Biochemist: The target is a restriction endonuclease type IV Mrr domain-containing protein from a Deltaproteobacteria bacterium, with this sequence: MSEILLYPDVAKWFKIYLQARHSHSVVKVYDSHKTNLSRLLFEKGLYRFFPEYNAFDIKIDITATIKSKRDFDLAFVECKLKPITLKDVGQIVGYSRVARPKYAFIISPEGISGALSSLLLTYGRYDILEYALNRRIRIAKWDIIRKEIDSSSFLPPGEFI

The binder is a nanobody, numbered sequentially rather than by an antibody scheme, and it starts as: QVKLQESGGGLVQPGESLTLSCAVSVRVSSIDNFGWYRQAPGKQREMVASINKSGGAMYLDSVKGRFTVSRDNTKNTVKLQMNSLKPEDTAIYYCNAAGRRRGRPYDYWGQGTQVTVSS

A model of the two together, with the target as the first chain:
């Protein structure tokens, strides 16, 4: 199974998730796995609100925009088929430090790797998920059948929404 | 308010060049992003090129390699150099200035200048 087979269902879930939390905003969700973020923002006319947009030489599987009267924010989801590794976390942390999205998720039907589990659960190293002030990567298991995240699987713990 | 005035449009033959200029009523350096857009009759307005404060530019694929956008802080203008013009480039071209100031978005447009490339 290719990771791209997850994208339609994840994008649909992400739209619902963000819209419920931003009821007065316009939420749009894009399958961006083949499109550089700079290019996406350019093509959609969104670059106008992100002065550093042409430096966003990164690819995110799914990118969302959240537009209100006063704000224009990004949100990300990375999708994995295999257990999420520390390398995967490092990549999305790096991307999220660059683009500073309001939300950044990494999800997998298989959850997290043993090494990542040890760092987060055994040693409590949730600091490795921080990409901006009060913003951390959100990790969740993807339920392929229900086509949603498993909210009981959230890491950091208690980071529901 | 920011006023933008395009100039340099006209009628040219295929393969010829034009330089569009956008005069800006504020310092060019104070604007986050400038863009050039175009609109052909009966079509939606489309992005052609953009340039940020650092001079980073992006282009519509069909014009990449032929068009160049630039900021001229000395003359306080934004330019679009259009080379190897094709009939498909025929449109009204608009200058746009956009960004954020104290968290608030701004989005200013010029009146446009006509570019016609004869067939």
């Amino acid at each position: 199974m290719s990771e791209i087979l997850l994208y339609p269902d994840v994008a649909k879930w992400f739209k619902i998730y963000l819209q419920a939390r931003h009821s007065h905003s316009v939420v749009k969700v894009y399958d961006s796995h083949k499109t550089n973020l700079s290019r996406l923002l350019f093509e959609k006319g969104l670059y106008r609100f992100f002065p550093e947009y042409n430096a966003f030489d990164i690819k995110i599987d799914i990118t969302a925009t959240i537009k209100s009267k006063r704000d224009f924010d990004l949100a990300f989801v990375e999708c994995k088929l295999k257990p999420i590794t520390l390398k995967d976390v490092g990549q999305i942390v790096g991307y999220s430090r660059v683009a500073r999205p309001k939300y950044a998720f990494i999800i997998s039907p298989e959850g997290i790797s043993g090494a990542l589990s040890s760092l987060l659960l055994t040693y409590g190293r949730y600091d490795i998920l921080e990409y901006a002030l009060n913003r951390r990567i959100r990790i969740a298991k993807w339920d392929i059948i229900r086509k949603e995240i498993d909210s009981s699987s959230f890491l950091p713990p208690g980071e529901f929404i | 308010q920011v006023k933008l005035q395009e100039s340099g449009g006209g009628l040219v033959q295929p393969g010829e060049s034009l330089t569009l200029s956008c005069a800006v009523s504020v310092r060019v350096s104070s604007i986050d992003n400038f863009g050039w857009y175009r609109q052909a009759p009966g079509k939606q307005r489309e992005m052609v090129a953009s340039i940020n404060k650092s001079g980073g530019a992006m282009y519509l694929d069909s014009v990449k390699g032929r068009f160049t956008v630039s900021r001229d802080n000395t003359k306080n203008t934004v330019k679009l150099q259009m080379n190897s013009l094709k009939p498909e480039d025929t449109a009204i071209y608009y200058c746009n200035a956009a960004g954020r100031r104290r968290g608030r978005p701004y989005d200013y447009w010029g009146q446009g200048t006509q570019v016609t490339v004869s067939s």

What is the site like?

Structural biologist: It is mostly helical. The target presents aromatic Phe42, Tyr47, Phe49 and Tyr53, charged Arg39, Glu43 and Arg48, and polar Asn54, with Phe50, Pro51 and Arg70 in loops. The starting nanobody has no reliably predicted position on it. Every structure and outcome here is a computed estimate, presumably reasonable but never measured.

Biochemist: Each round modifies the incumbent, the best design so far. What does arginine in place of the binder's Asn52, in CDR2, do?

Structural biologist: It scores below the incumbent. Arginine is much longer and positively charged, but neither version docks convincingly, so no contact explains the drop.

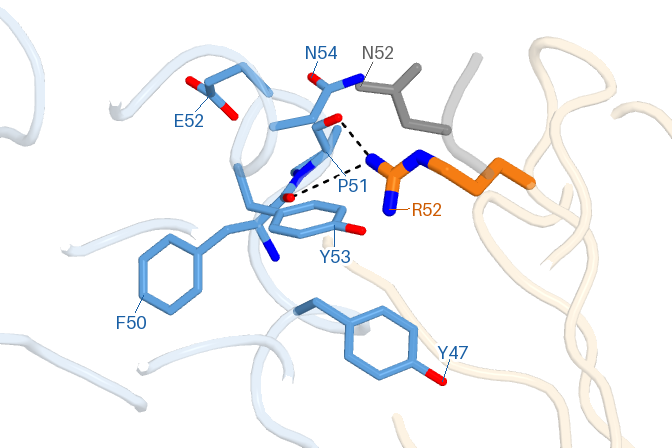
Arginine in place of binder Asn52 near target Tyr53 and Asn54, with the old side chain gray, the new one orange and target residues blue. These views use one predicted model apiece and draw its polar contacts as dashes; some don't hold up in repeat predictions, and the text doesn't count them.

Biochemist: And aspartate in place of Asn33, in the binder's CDR1?

Structural biologist: That is computed to be unfavorable. Aspartate keeps the shape but trades a hydrogen bond donor for a negative charge. With the pose unresolved, I can't say which matters.

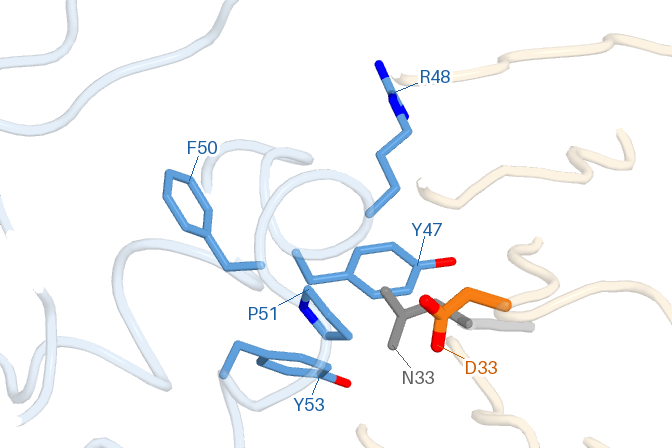
Aspartate in place of binder Asn33, with target Tyr47, Arg48 and Phe50.

Biochemist: What about leucine in place of Gly35, at the end of that loop?

Structural biologist: The nanobody is predicted to bind worse. A branched hydrophobic group appears where there was no side chain, and the placement stays uncertain.

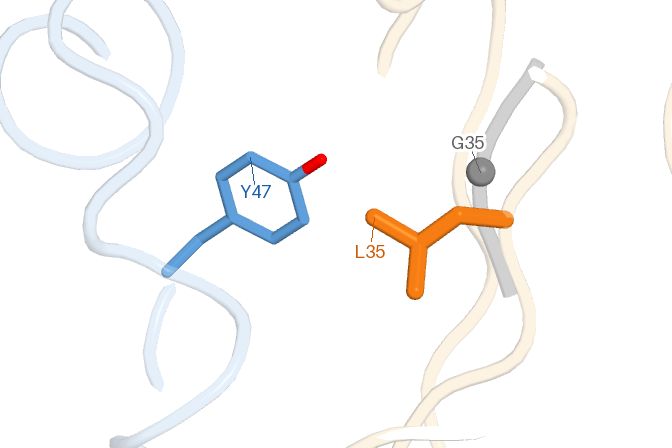
Leucine in place of binder Gly35, with target Tyr47.

Biochemist: Arginine in place of the same Gly35?

Structural biologist: It also scores below the incumbent, with no dependable pose. Since greasy and charged side chains both lose, I infer that there may be little room here.

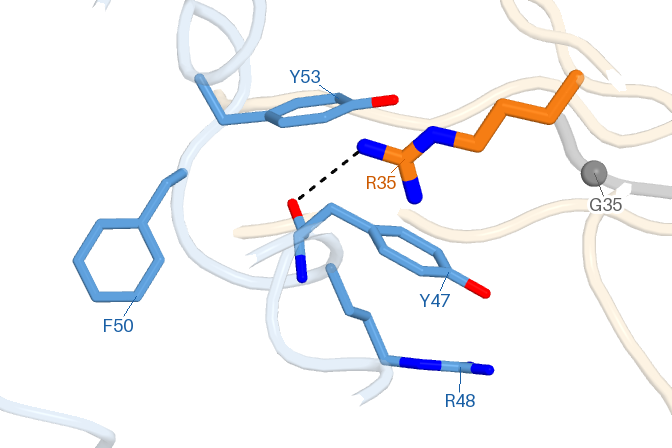
Arginine in place of binder Gly35, with target Tyr47, Arg48 and Tyr53.

Biochemist: How about leucine in place of Asn33, together with tryptophan in place of Asp107 in the binder's CDR3?

Structural biologist: The pair is predicted to destabilize the complex. Both exchange polar groups for hydrophobic ones, but there are no trustworthy contacts, and I can't divide the blame.

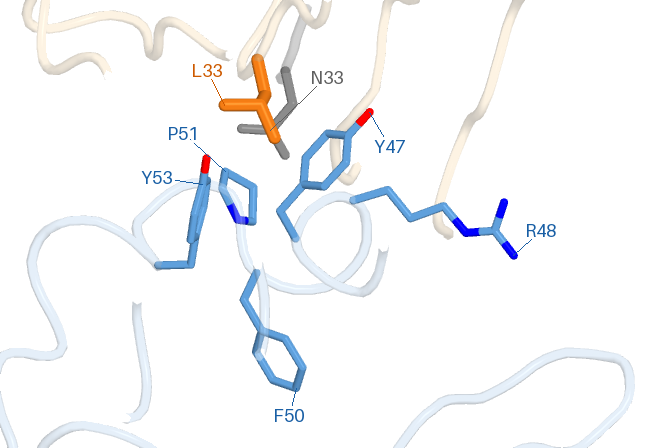
Leucine in place of binder Asn33, with target Tyr47, Phe50 and Pro51.

Biochemist: Aspartate in place of Ala57, in CDR2?

Structural biologist: It scores level with the incumbent, which stays. The added charge does nothing to settle the docking.

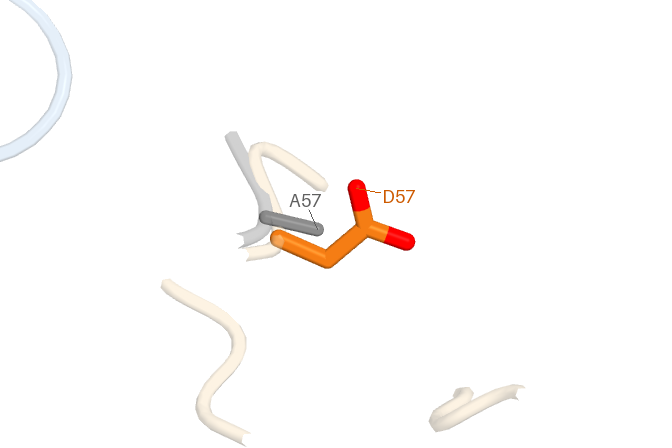
Aspartate in place of binder Ala57, with no target residue near enough to draw.

Biochemist: What happens with glutamine in place of Pro105, in CDR3?

Structural biologist: Predicted binding is essentially unchanged. Removing the proline ring should loosen the backbone, but the pose is as uncertain as before and the replacement is not kept.

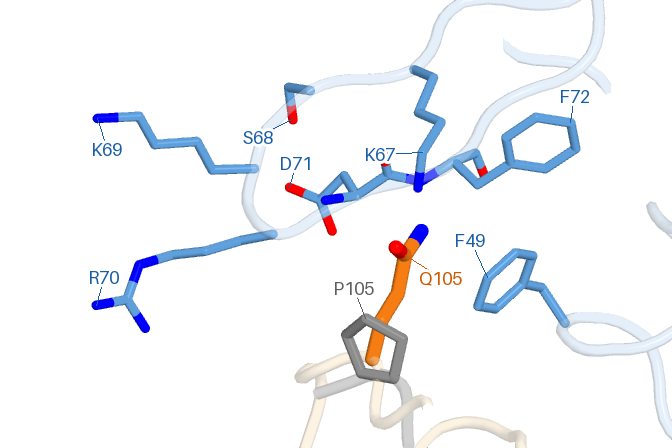
Glutamine in place of binder Pro105, with target Phe49, Arg70 and Phe72.

Biochemist: And glycine in place of Pro105, combined with leucine in place of Gly35?

Structural biologist: This combination is computed to be unfavorable, and it remains poorly placed. Leucine at 35 already loses alone, so the glycine's own effect is unclear.

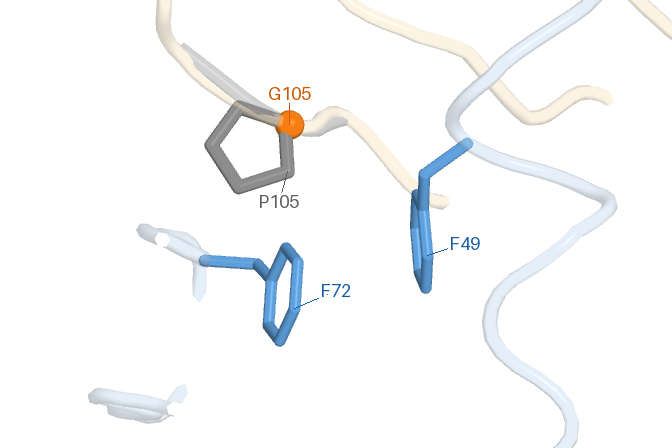
Glycine in place of binder Pro105, with target Phe49 and Phe72 and the old binder overlaid on the new pose.

Biochemist: Leucine in place of Ile51, in CDR2?

Structural biologist: The two score about equally, so isoleucine stays. This only moves a branch in a hydrophobic side chain, and no clear interface emerges.

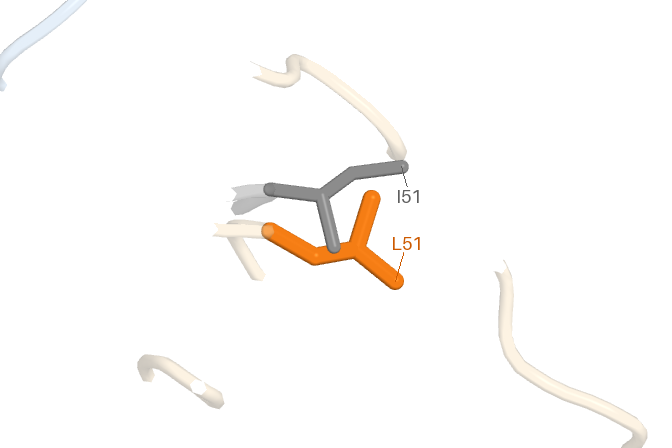
Leucine in place of binder Ile51, with no target residue within drawing range.

Biochemist: What of phenylalanine in place of Asp32, in CDR1?

Structural biologist: It is predicted to bind worse. A small acid becomes a large ring, but the docking is too uncertain to show why that costs anything.

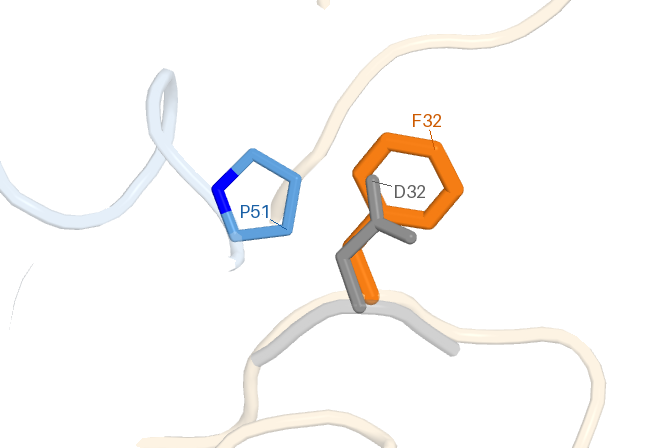
Phenylalanine in place of binder Asp32, with target Pro51.

Biochemist: Arginine in place of Ser50, in CDR2?

Structural biologist: That scores below the incumbent, still the starting design. Bulk or charge could be responsible, though there is no credible pose to check against.

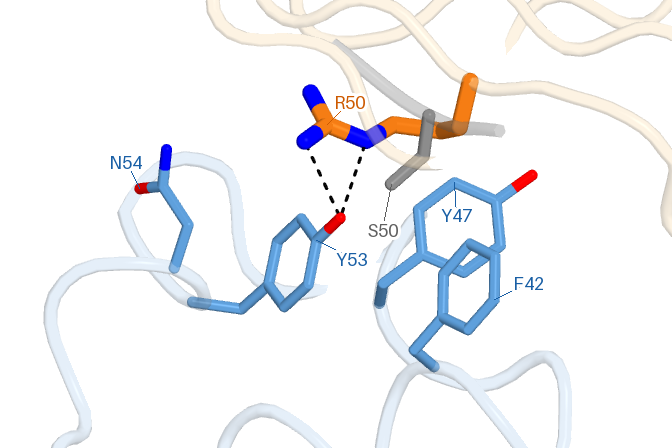
Arginine in place of binder Ser50, with target Phe42, Tyr47 and Tyr53.

Biochemist: What does serine in place of Asn52 do?

Structural biologist: It is predicted to bind far better and becomes the incumbent. The nanobody now has a defined pose, in which its Ser52 hydrogen bonds to target Asn54. Serine beats asparagine, which beats arginine, so I infer that a short polar side chain lets CDR2 approach closely.

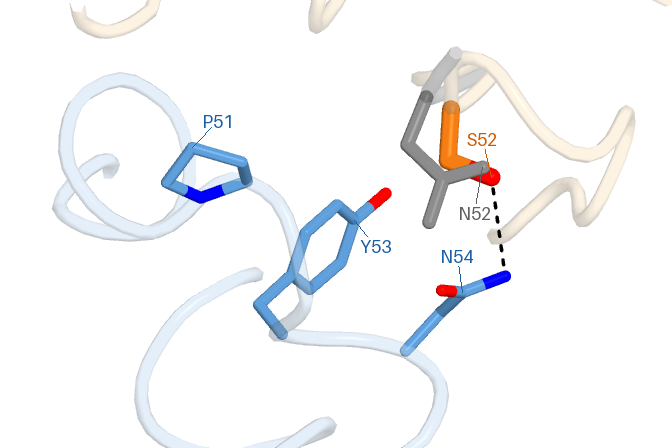
Serine in place of binder Asn52, with target Pro51, Tyr53 and Asn54.

Biochemist: On that background, what about valine in place of Ser50 plus phenylalanine in place of Arg100, in CDR3?

Structural biologist: Together they are predicted to destabilize the complex severely, and the defined pose disappears. In the incumbent, binder Ser50 lies against target Phe42 and Tyr47 and hydrogen bonds to Tyr53. Binder Arg100 hydrogen bonds to the target backbone at Phe49 and Phe72, rests on Pro51 and forms a salt bridge with Asp71. Neither new side chain can make those polar links, but this round doesn't separate their effects.

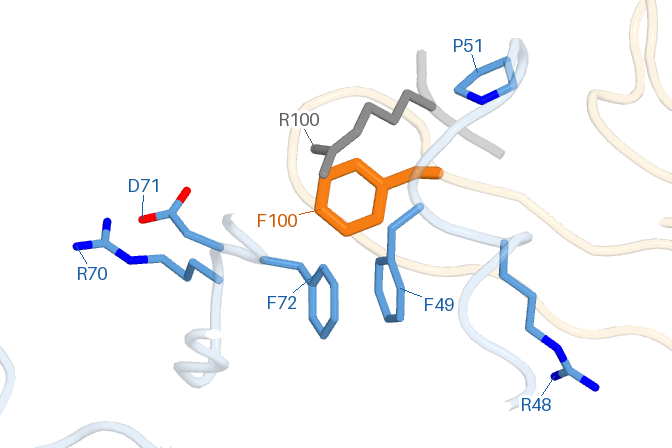
Phenylalanine in place of binder Arg100, with target Phe49, Pro51, Asp71 and Phe72.

Biochemist: And valine in place of Ser50 alone?

Structural biologist: It scores far below the incumbent and also loses the pose. Valine lacks the hydroxyl that bonds to target Tyr53, which may be essential in this background. Since it suffices for the collapse, the cost of phenylalanine at 100 remains unknown.

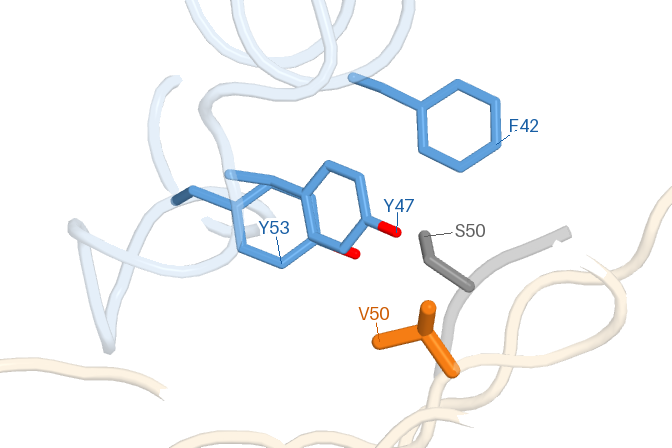
Valine in place of binder Ser50, with target Phe42, Tyr47 and Tyr53.

Biochemist: What about histidine in place of Asn33, along with valine in place of Ser50?

Structural biologist: The pair is predicted to stabilize the complex, and both enter the incumbent. Binder Asn33 touches target Tyr47 and Tyr53 and hydrogen bonds to the Tyr47 backbone. His33 keeps all that, adds a bond to the target's Phe50 backbone and reaches Arg48 and Pro51. Binder Val50 sits against target Phe42 and Tyr47, without the bond to Tyr53.

Elsewhere, binder Met47 meets target Glu43, and the backbone of binder Gly56 bonds to target Asn54. Binder Gly99 and Arg100 lose their hydrogen bonds to the target backbone.

Valine alone loses heavily, so histidine makes the difference, perhaps by anchoring the site well enough that the serine hydroxyl becomes dispensable. Whether valine helps is unknown, because histidine is not tried with Ser50.

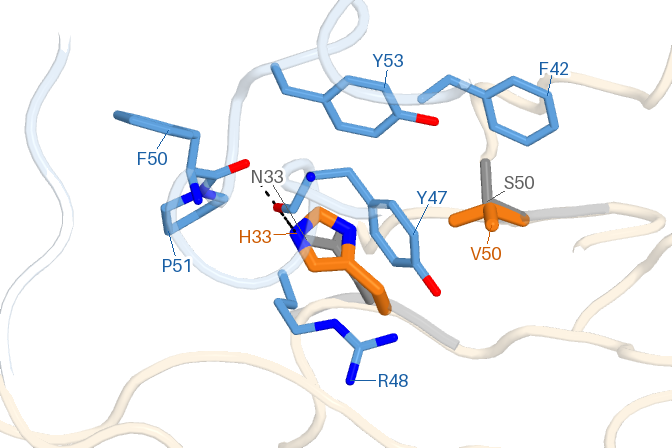
Histidine in place of binder Asn33 and valine in place of Ser50, with target Phe42, Tyr47, Phe50 and Tyr53.

Biochemist: Glycine in place of Arg102, in CDR3?

Structural biologist: It is computed to be neutral, and the incumbent stands. Neither residue keeps lasting contact with the target, which fits the indifference.

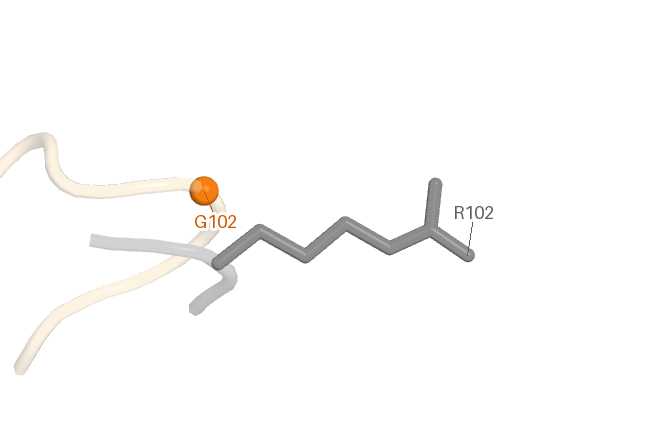
Glycine in place of binder Arg102, with no target residue close enough to show.

Biochemist: How does asparagine in place of Gly99, in the same loop, fare?

Structural biologist: It scores above the incumbent and replaces it. Gly99 only grazes target Arg48, and Asn99 has no persistent target contact, so local contacts don't explain the gain. Nearby, binder Arg100 regains its bond to the target's Phe49 backbone and leans on Pro51. Target Arg48 now touches binder Pro105 instead of His33 and Ala98. Asparagine is less flexible than glycine, so it may favor a better-fitting CDR3 shape.

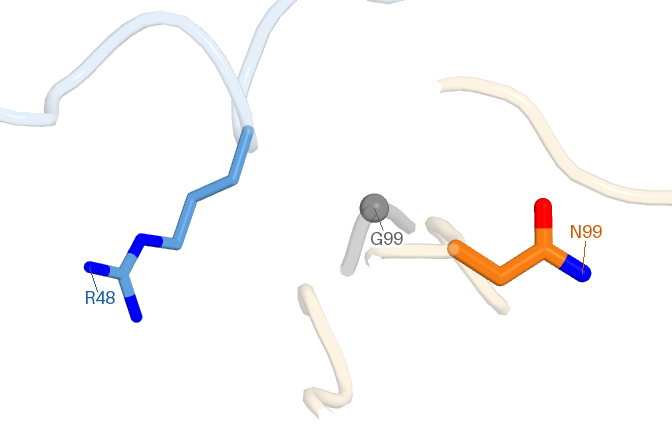
Asparagine in place of binder Gly99, with target Arg48.

Biochemist: And isoleucine in place of His33?

Structural biologist: The nanobody is predicted to bind far worse and no longer settles into a pose. Histidine bonds to the target backbone at Tyr47 and Phe50 while nestling against Tyr47, Pro51 and Tyr53. Isoleucine offers hydrophobic bulk but no side-chain hydrogen bonds. A need for a donor here would also fit the earlier losses with aspartate and leucine, although leucine comes with a second replacement.

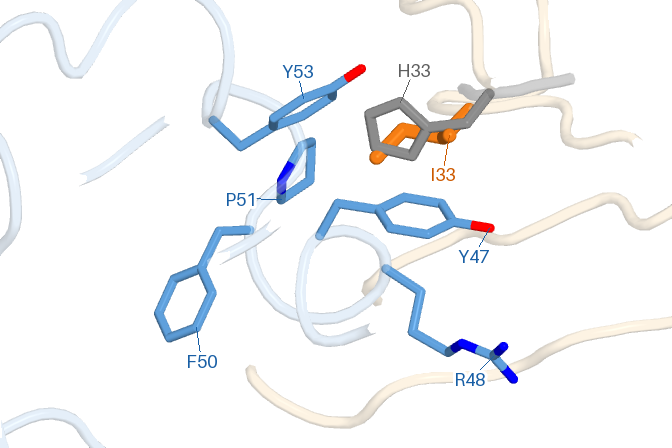
Isoleucine in place of binder His33, with target Tyr47, Phe50, Pro51 and Tyr53.

Biochemist: Which design is best overall?

Structural biologist: The one carrying His33, Val50, Ser52 and Asn99: QVKLQESGGGLVQPGESLTLSCAVSVRVSSIDHFGWYRQAPGKQREMVAVISKSGGAMYLDSVKGRFTVSRDNTKNTVKLQMNSLKPEDTAIYYCNAANRRRGRPYDYWGQGTQVTVSS

It scores far above the start, with a moderately confident predicted interface.

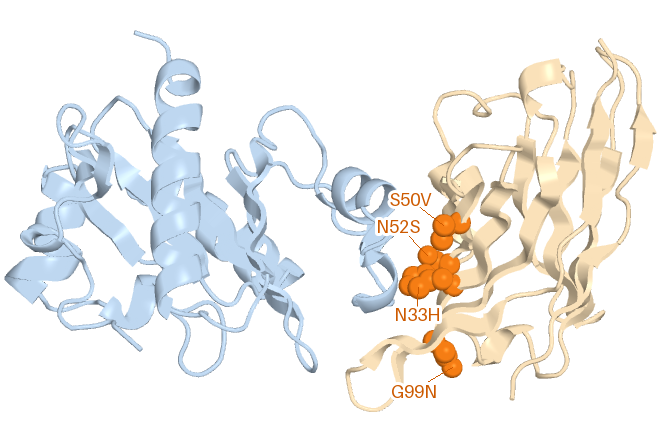
The whole final complex, with the target pale blue, the binder pale orange and side chains that differ from the start as orange spheres.

Biochemist: So what does this target want from a binder?

Structural biologist: The predictions favor a small polar residue at binder position 52, bonding to target Asn54, and a hydrogen-bonding ring at 33, reaching the target backbone at Tyr47 and Phe50. Position 50 faces target Phe42 and Tyr47 and suits serine, or valine when His33 is present. Asparagine is preferred to glycine at 99, apparently indirectly, with binder Arg100 holding the target's Phe49 backbone.

Around these, binder Met47 and Met58 cover target Phe42, and binder Tyr37 hydrogen bonds to target Tyr47. Binder Asp61 and Asp107 form salt bridges with target Arg39 and Arg48, respectively. None of these is tested alone, nor is the possible repulsion between binder Arg104 and target Arg70.

The predictions argue against isoleucine at binder position 33 and valine at 50 alongside Asn33. With less structural support, they also disfavor aspartate at 33, phenylalanine at 32, large side chains at 35, and arginine at 50 or 52.